Shaping a nanobody against type III pantothenate kinase

A glutamine sits where a surface loop runs into a strand on type III pantothenate kinase from Eubacteriales, an enzyme of coenzyme A synthesis. That patch is the site for our nanobody. Every structure and outcome here is computed, so each effect on binding is an informed guess and not a measurement.

The target sequence: MILAIDIGNTTVTLGGVRTAPQQAYSLEFTARIDINHTWSASQYESAIEQLFEDKNLSPSDFQGVIISSVVPSVLTLLQECVRNLFGTEPLLVTSKSDLGMTFSIPEPEKVGRDRLVDAAWAAAHYPLPVITVDLGTATTFNVIRENSVFCGGAIAPGLDMGLGALSERTAQLPRLDLQIPKRIIGRNTEECILSGTIVGMAAMLDGMVQRIEAELGSPATLILTGGAARFVEPLVLHPHIYDPNLLLKGLAFLCERNCAN

The starting nanobody: QVQLVESGGGLVQAGGSLRLSCAASESLSSFNKMGWFRQAPGPEREFVATIVISDGKTYYRNSVKGRFTISRDNAKNTVYLQMNNMKPEDTAVYYCAALDKGFQNFNKNSSYWGQGTQVTVSS

A model of the two together, with the target as the first chain:
């Protein structure tokens, strides 16, 4: 299987993805390590070793290792960990990687690595044009046209960011965990917050997709993913596919596509 | 079928040196990488040193950096591990491994493994 590593702003996500020729990829495990900016490479290495011990895994269970990162300092530390544990250089996702896509935007190197991964998987596995919506720390839209051309997208605040802003900006609004609201017209403050945040996100997604399709001049395949997507996906009216493991499968796909010879 | 034959194991005193050899049954150029792994009682095999055949880049586990050197002789289809300033914690069975082209990392199912050679470091 492939060890897929996503270095986000707050967490390192690790996934073991079993790949098979001409078959669906399967996620064998996931794990998370909180980012600690005071940690050395040896501390991340020890955390990964403990994870492998707990799951009865070893470096030799993985035929490849790939990293996507938005945090350069942590990337350097994780590259050292992979060298020390595996005796190999990990593959890195960049705009120069073999993504199976071309770009019609001016600065592809400035696109977040996670957005490139989501787009690459979608472009290869779903009918084009395709729109991916990743409901993570930010809500990101990626648009890929026929002939696998990445033509841009949109970035909005994520659900948890919105809830955090409400509690921080008002003395009376509580911190809430995400949950699907019982009704759209809330009857108390908690219901109003959940409706505005979660149902409002679904309505924004529907409206954005309609506008993107109009700009494209055709219908598009809509793919929803990200950690918060399970709360929003049931409320989205536009026909769509829910793929909660898009990023990790995308990393494994790119690892196999970019295997060194 | 690819075969790997290790030699050069044995008993050495702490601070001593030992050189392991791994003879491959075919040209080294047919592989992406070769390497040395070791297994002490209890834990799984750990990587020790690897070499990329195409460009000669080497990678070492931190605990052996500066003490161990991996090298190759393409004419003899042989990979070496020079082990200097040896410590009791280096005691293990040492395995040679070869990685086919098209694979990135040494793997139980897709890599070739030797039978192993015992290295014992006395204090």
């Amino acid at each position: 299987m492939i060890l897929a590593i996503d270095i986000g702003n707050t967490t390192v996500t690790l996934g073991g993805v079993r790949t098979a020729p001409q078959q669906a990829y399967s996620l064998e495990f996931t794990a998370r390590i909180d980012i600690n900016h005071t940690w050395s490479a040896s501390q991340y290495e020890s955390a990964i070793e403990q994870l492998f011990e707990d799951k009865n895994l070893s470096p030799s269970d993985f035929q490849g290792v790939i990293i996507s990162s938005v945090v350069p300092s942590v990337l350097t530390l994780l590259q050292e960990c992979v060298r020390n544990l595996f005796g190999t250089e990990p593959l890195l996702v960049t705009s120069k990687s073999d993504l199976g896509m071309t770009f019609s935007i001016p600065e592809p190197e400035k696109v977040g690595r996670d957005r490139l991964v989501d787009a690459a998987w979608a472009a290869a596995h779903y009918p084009l044009p395709v729109i991916t919506v990743d409901l993570g720390t930010a809500t990101t839209f990626n648009v890929i046209r026929e002939n696998s051309v990445f033509c841009g997208g949109a970035i909005a605040p994520g659900l948890d960011m919105g809830l955090g802003a409400l509690s921080e900006r008002t003395a009376q609004l509580p911190r809430l965990d995400l949950q699907i609201p019982k009704r759209i017209i809330g009857r108390n403050t908690e219901e109003c917050i959940l409706s505005g945040t979660i149902v409002g996100m679904a309505a924004m997604l529907d409206g954005m997709v309609q506008r993107i399709e109009a700009e494209l001049g055709s219908p598009a395949t809509l793919i929803l993913t990200g950690g918060a997507a399970r709360f929003v996906e049931p409320l989205v009216l536009h026909p769509h596919i829910y793929d909660p493991n898009l990023l990790l499968k995308g990393l494994a796909f790119l690892c196999e596509r970019n295997c060194a010879n | 079928q690819v075969q790997l034959v290790e030699s050069g194991g044995g008993l050495v005193q702490a601070g001593g040196s030992l050189r392991l050899s791994c003879a491959a049954s075919e040209s080294l150029s047919s592989f992406n990488k070769m390497g040395w792994f070791r297994q002490a009682p209890g834990p799984e095999r750990e990587f020790v040193a690897t070499i990329v055949i195409s460009d000669g880049k080497t990678y070492y586990r931190n605990s052996v950096k500066g003490r161990f050197t991996i090298s190759r002789d393409n004419a003899k289809n042989t990979v070496y591990l020079q082990m200097n300033n040896m410590k009791p914690e280096d005691t293990a069975v040492y395995y040679c491994a070869a990685l086919d082209k098209g694979f990135q990392n040494f793997n139980k199912n897709s890599s070739y493994w030797g039978q192993g050679t015992q290295v014992t470091v006395s204090s």

Numbering is sequential along each chain, not by an antibody scheme. Replacements are always in the binder, and each design is made from and compared with the current lead. At the outset, the binder's CDR3 loop lies along the target's Pro59 to Val65, while CDR2 and the framework cover the target's Arg83 to Gly87.

In CDR3, Asn107 hydrogen-bonds to the backbone of the target's Ser60. Could you tell me whether Asn107Ser improves affinity? Yes, predicted affinity improves, and this becomes the current lead. Serine only grazes the target's Ser60, Phe62 and Gln63, and the binder's Lys108 loses a salt bridge, but its Phe103 now rests on that Gln63. A smaller side chain may let the loop settle better.

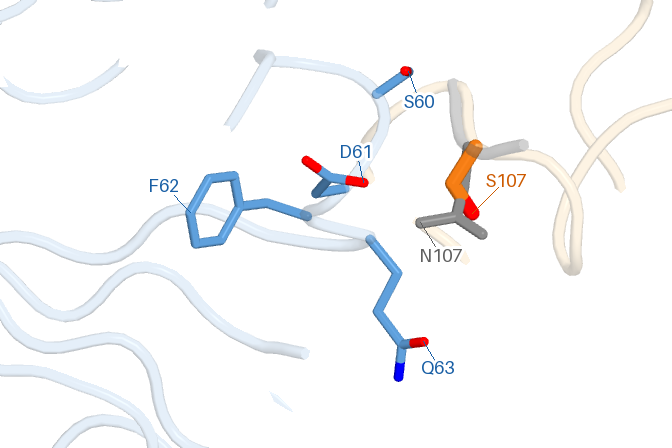
Asn107Ser beside the target's Ser60 to Gln63, with the old side chain gray, the new one orange and target residues blue. Dashes in these pictures mark polar contacts in a single prediction; the discussion ignores those that don't recur across predictions.

Tyr59 in CDR2 lies on the target's Arg83 and Gly87 and hydrogen-bonds to Glu89. Gln104 in CDR3 bonds to the target's Gln63, Val65, Thr88 and Glu89. Should Tyr59Leu + Gln104Asn be considered a gain-of-binding variant? Yes, it is predicted to gain binding, and both replacements carry forward. Both bonds to Glu89 go, but leucine adds packing on Thr88 and asparagine keeps the other bonds. Shorter side chains may fit more snugly, though neither can take sole credit.

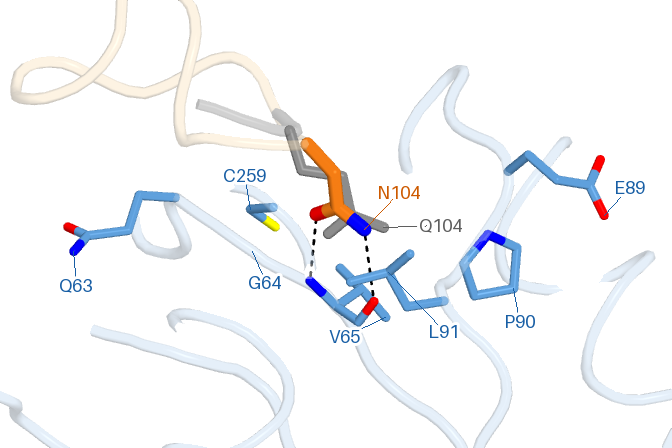
Gln104Asn among the target's Gln63, Val65, Glu89 and Cys259.

The binder's Leu59 now covers the target's Arg83, Gly87 and Thr88, and its Ser107 leans on Gln63. True or false: Leu59Phe + Ser107Asn would outperform the current lead. False, it is expected to underperform. Phenylalanine touches the same residues, and asparagine regains its bond to the target's Ser60. Since serine has already beaten asparagine here, that reversal is a likely contributor.

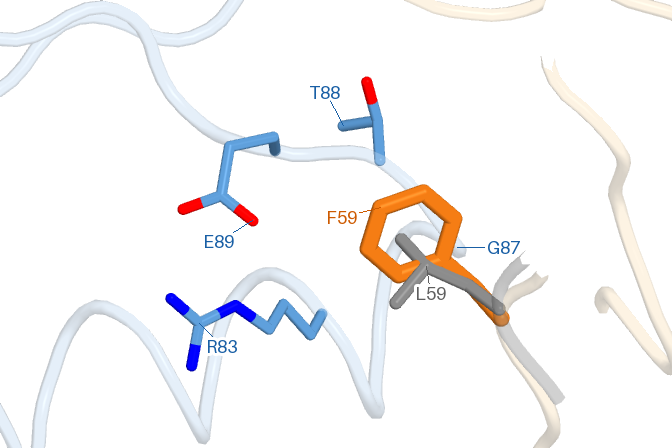
Leu59Phe over the target's Arg83, Gly87 and Thr88.

Asn105 in CDR3 hydrogen-bonds to the backbone of the target's Pro59, Phe62 and Gln63, and packs against Val65, Phe86 and Thr88. Is Asn105Tyr an improvement over the current lead? No, it is a large predicted step backward, with no reliable bound arrangement. A bulky ring probably cannot fit where the small amide sits, or reproduce its bonds.

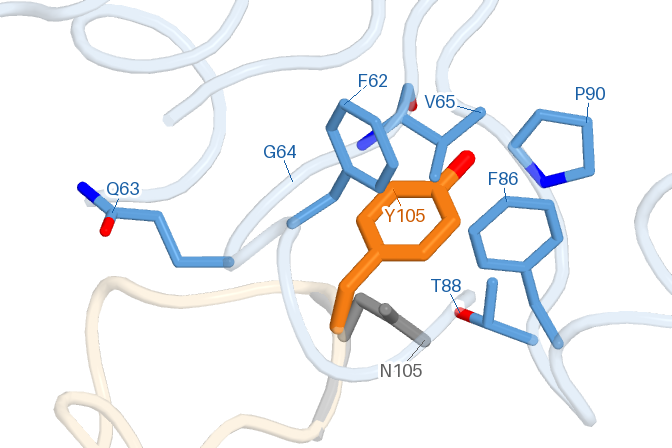
Asn105Tyr laid onto the earlier design's pose, near the target's Phe62, Val65, Phe86 and Thr88.

In CDR1, Asn32 has no lasting contact, while Lys33 hydrogen-bonds to the target's Thr88. Is Asn32Tyr + Lys33Ala a neutral change for binding? No, it is predicted to be beneficial, and the pair joins the current lead. Neither new residue touches the target consistently, so the contacts do not explain the gain.

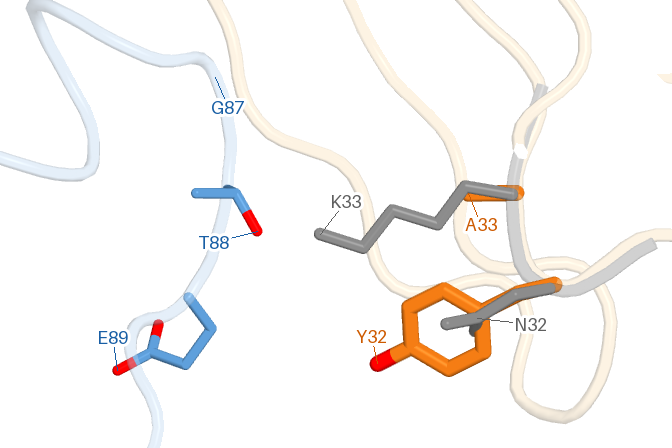
Lys33Ala and Asn32Tyr with the target's Gly87, Thr88 and Glu89.

Phe103 in CDR3 rests on the target's Gln63. Its neighbour Asn104 bonds to the target's Gln63, Val65 and Thr88 and packs on Gly64 and Cys259. In your view, does Phe103Lys + Asn104Pro make the binder stick better? No, modelled binding is far worse. Lysine finds no stable partner, and proline keeps only the Gly64 contact. Proline has neither a backbone NH nor a side-chain amide, which plausibly undoes the bonding along this strand.

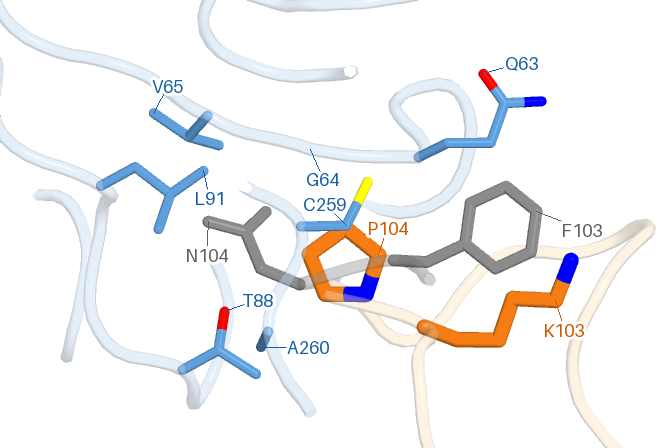
Asn104Pro and Phe103Lys facing the target's Gln63, Gly64, Val65 and Thr88.

Asn105 ties CDR3 to the target's backbone, whereas Asn109, further along, just brushes the target's Gln63. Can you say whether Asn105Gly + Asn109Val improves affinity? No, predicted affinity drops sharply. The binder shifts, glycine scarcely reaches the target's Thr88, and valine has no regular contact. Losing the Asn105 amide is the likelier cause, though the replacements come together.

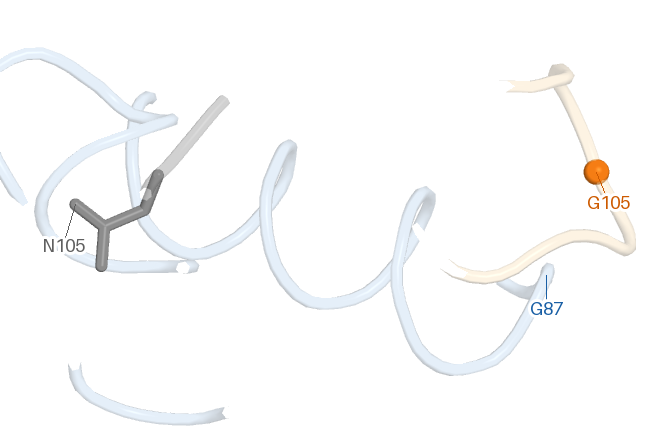
Asn105Gly near the target's Gly87, with the old binder laid onto the new pose.

Gly102 in CDR3 skims the target's Cys259, Ala260 and Asn261 at the end of the chain. Does Gly102Trp count as a gain-of-binding variant? No, it is expected to lose a great deal of binding. The large ring finds no real packing, and the binder's Lys57 now lies near both the target's Glu89 and its like-charged Arg83. The loop may need glycine's flexibility.

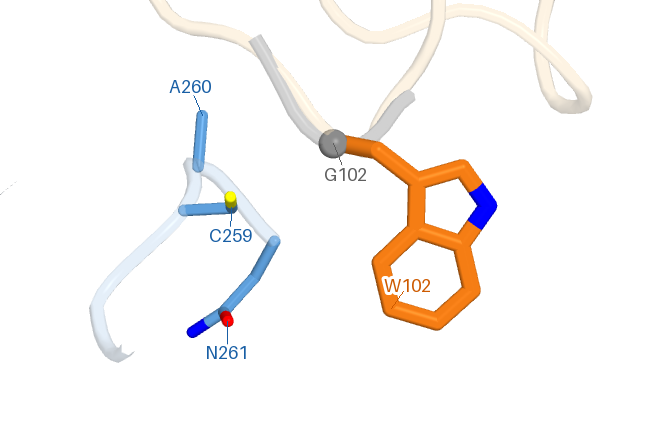
Gly102Trp next to the target's Cys259, Ala260 and Asn261.

Asn104 bonds to the backbone of the target's Gln63 and Val65, and Asn109 stays at the fringe of Gln63. True or false: Asn104Leu + Asn109Tyr would beat the current lead. False, it is predicted to fall far short, and no dependable complex emerges. Leucine is close to asparagine in size but has no polar tip to offer the strand, although the tyrosine may share the blame.

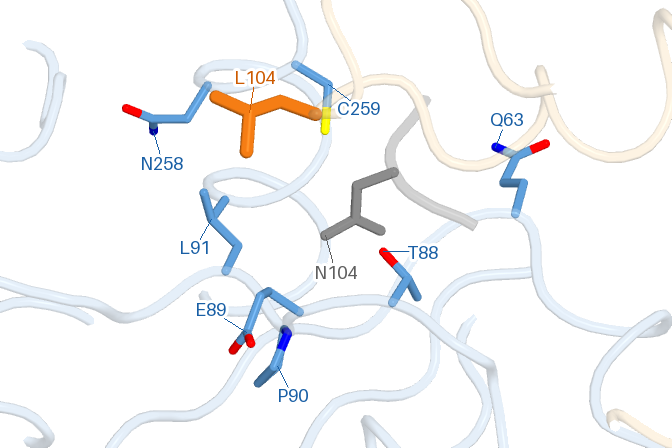
Asn104Leu near the target's Gln63, Thr88, Leu91 and Cys259.

While Asn104 holds the target's strand, Phe106 in CDR3 makes only glancing contact with the target's Pro59, Ser60 and Phe62. Is Asn104Pro + Phe106Trp an improvement? No, the prediction is a long step backward. Tryptophan bonds to the backbone of the target's Gly87, but proline loses the bonds to Gln63 and Val65, and the binder's Asn105 lets go of Pro59. The new contacts apparently cannot make up for a loosened loop.

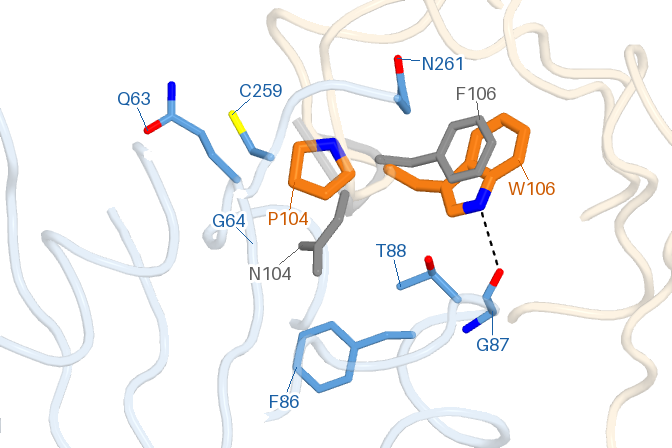
Asn104Pro and Phe106Trp with the target's Gln63, Gly87, Thr88 and Cys259.

The binder's Leu59 sits on the target's Arg83, Gly87 and Thr88, and its Ser107 nestles against Ser60 and Gln63. Is Leu59Tyr + Ser107Val neutral for binding? No, it is predicted to be highly detrimental, with no trustworthy placement. Earlier designs accommodate this tyrosine, so suspicion falls on valine, whose branched, nonpolar side chain may crowd the target's loop.

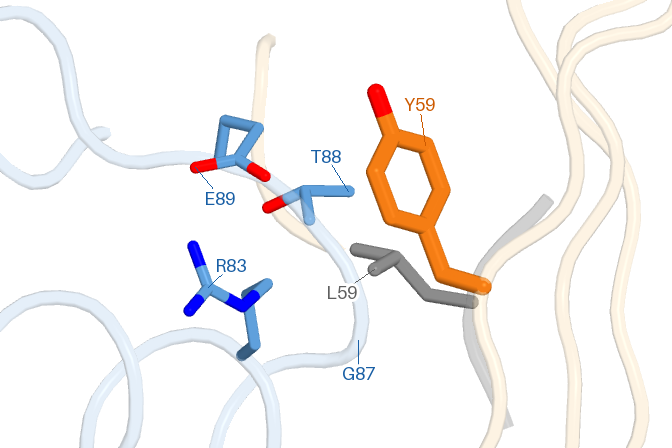
Leu59Tyr by the target's Arg83, Gly87, Thr88 and Glu89.

Thr50 in CDR2 packs on the target's Gly87 and hydrogen-bonds to its backbone, while Ser110 in CDR3 touches the target's Gln63. Would you expect Thr50Asn + Ser110Met to stick better? No, computed binding is much worse, and the binder finds no convincing position. Asparagine may miss the geometry of threonine's bond, or methionine may be too long, and this design cannot separate the two.

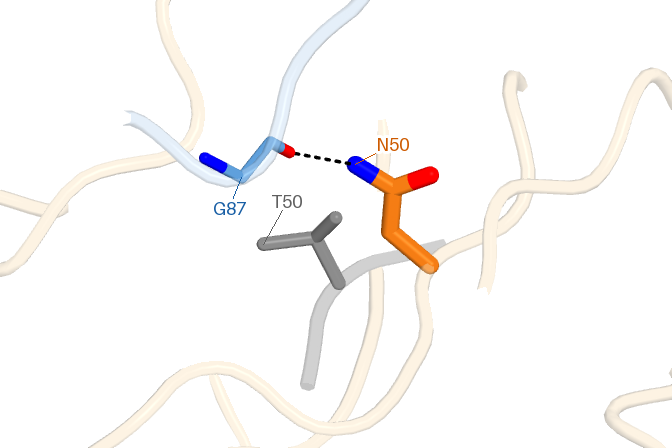
Thr50Asn opposite the target's Gly87.

Asn104 packs on the target's Gly64 and Cys259 beside its hydrogen bonds, and Lys108 in CDR3 hardly meets the target's Ser60. Could you tell me whether Asn104Gln + Lys108Glu raises affinity? No, predicted affinity drops. Glutamine keeps the bonds and reaches the target's Glu89 and Leu91, but the binder's Ser107 and Ser110 slip off Gln63. The longer side chain may displace the loop, or glutamate, still peripheral, may be repelled by the target's nearby Asp61.

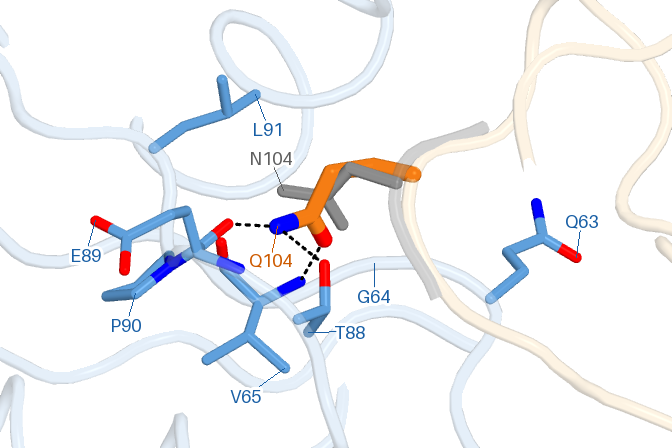
Asn104Gln among the target's Gln63, Val65, Glu89 and Leu91.

Consider again the binder's Leu59, on the target's Arg83, Gly87 and Thr88, and its Ser107, on Ser60 and Gln63. Is Leu59Lys + Ser107Arg a gain-of-binding variant? No, it is predicted to lose heavily, and the complex becomes uncertain. Lysine would bring positive charge toward Arg83, and arginine would put a long side chain where a short one has done best. Either could be responsible.

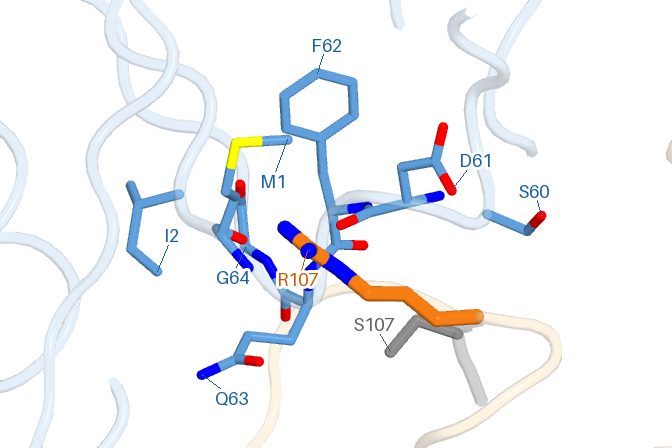
Ser107Arg laid onto the earlier design's pose, near the target's Ser60, Asp61 and Gln63.

The binder's Phe103 and Ser110 both press on the target's Gln63. True or false: Phe103Leu + Ser110Leu would outperform the current lead. False, it is expected to do far worse. Leu110 still touches Gln63, but Leu103 barely does, the binder moves, and its Asn105 comes away from the target's Val65 and Thr88. A flat ring and a small serine probably fit around the glutamine better than two leucines.

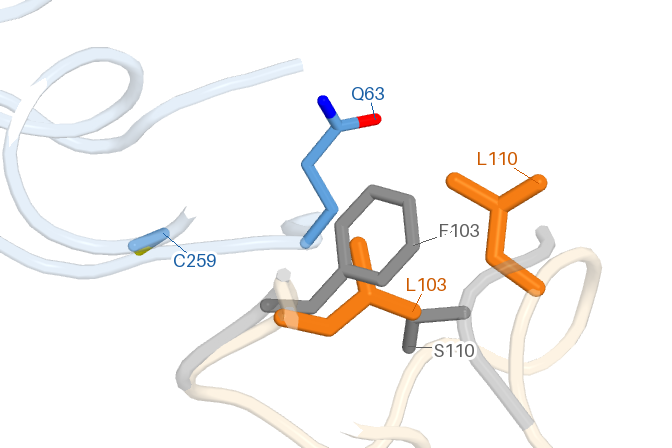
Phe103Leu and Ser110Leu with the target's Gln63 and Cys259.

The binder's Ser107 tucks against the target's Ser60 and Gln63. Is Ser107Leu alone an improvement on the current lead? No, it is a major predicted setback, leaving no credible docking. This isolates the position, and together with asparagine, valine and arginine it suggests that there is little room beyond serine.

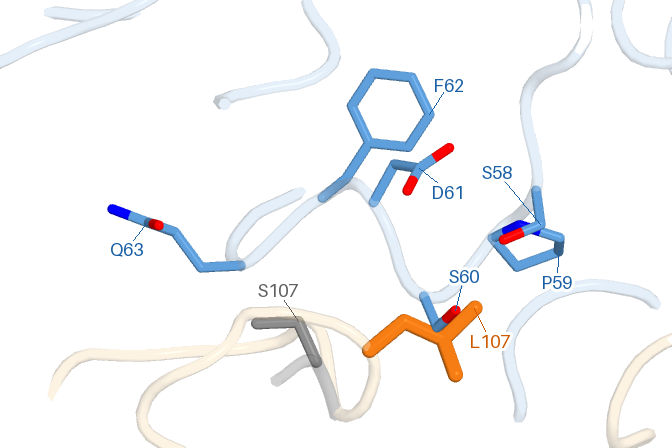
Ser107Leu laid onto the earlier design's pose, against the target's Ser58 to Gln63.

The binder's Asn104 bonds to the target's Gln63, Val65 and Thr88, and its Ser110 rests on Gln63. Is Asn104Ala + Ser110Phe a neutral change? No, it is predicted to be severely detrimental, with no settled binding mode. Alanine removes the amide and phenylalanine adds bulk beside the glutamine, and either may be enough.

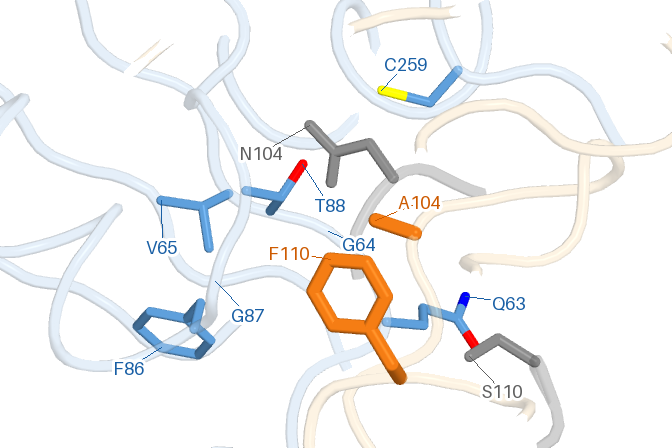
Asn104Ala and Ser110Phe near the target's Gln63, Val65, Thr88 and Cys259.

The best design overall carries Asn32Tyr + Lys33Ala + Tyr59Leu + Gln104Asn + Ser107Ser's small hydroxyl from Asn107Ser. It is predicted to bind far better than the starting nanobody, with a confidently modelled interface.

Its sequence: QVQLVESGGGLVQAGGSLRLSCAASESLSSFYAMGWFRQAPGPEREFVATIVISDGKTLYRNSVKGRFTISRDNAKNTVYLQMNNMKPEDTAVYYCAALDKGFNNFSKNSSYWGQGTQVTVSS

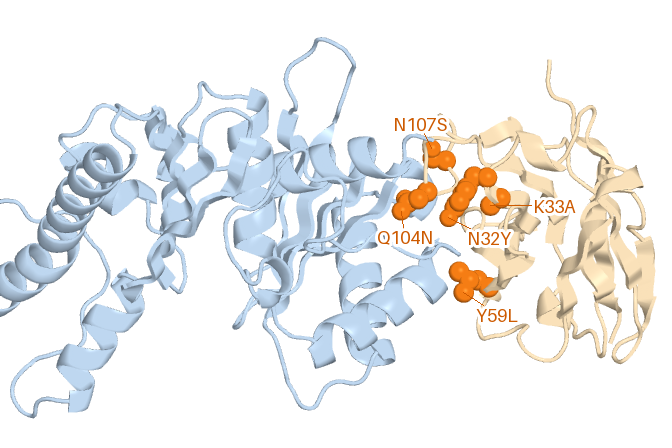
The whole final complex, with the target pale blue, the binder pale orange and side chains that differ from the start as orange spheres.

The predictions favor a binder that meets this target's exposed backbone with compact polar side chains. The core is the binder's Asn104 and Asn105, which pair with the backbone of the target's Gln63 and bond to Pro59, Phe62, Val65 and Thr88. Position 105 wants asparagine, and position 104 wants an amide, with asparagine in the better designs. Around the target's Gln63, the favored binder has an aromatic ring at 103, serines at 107 and 110, and glycine at 102. Over the target's Arg83 to Thr88, it keeps Phe47, the hydrogen-bonding Thr50 and a nonpolar leucine at 59. Its Tyr32 and Ala33 are favored as a pair, for reasons the contacts do not show.

The predictions argue against losing either central amide, placing proline at 104, or adding bulk at 102, 105 or 107. Larger residues at 110 and lysine at 59 also fare badly, though only ever in pairs. On this site, a close fit of CDR3 appears to matter more than an extra hydrogen bond or salt bridge at its edge.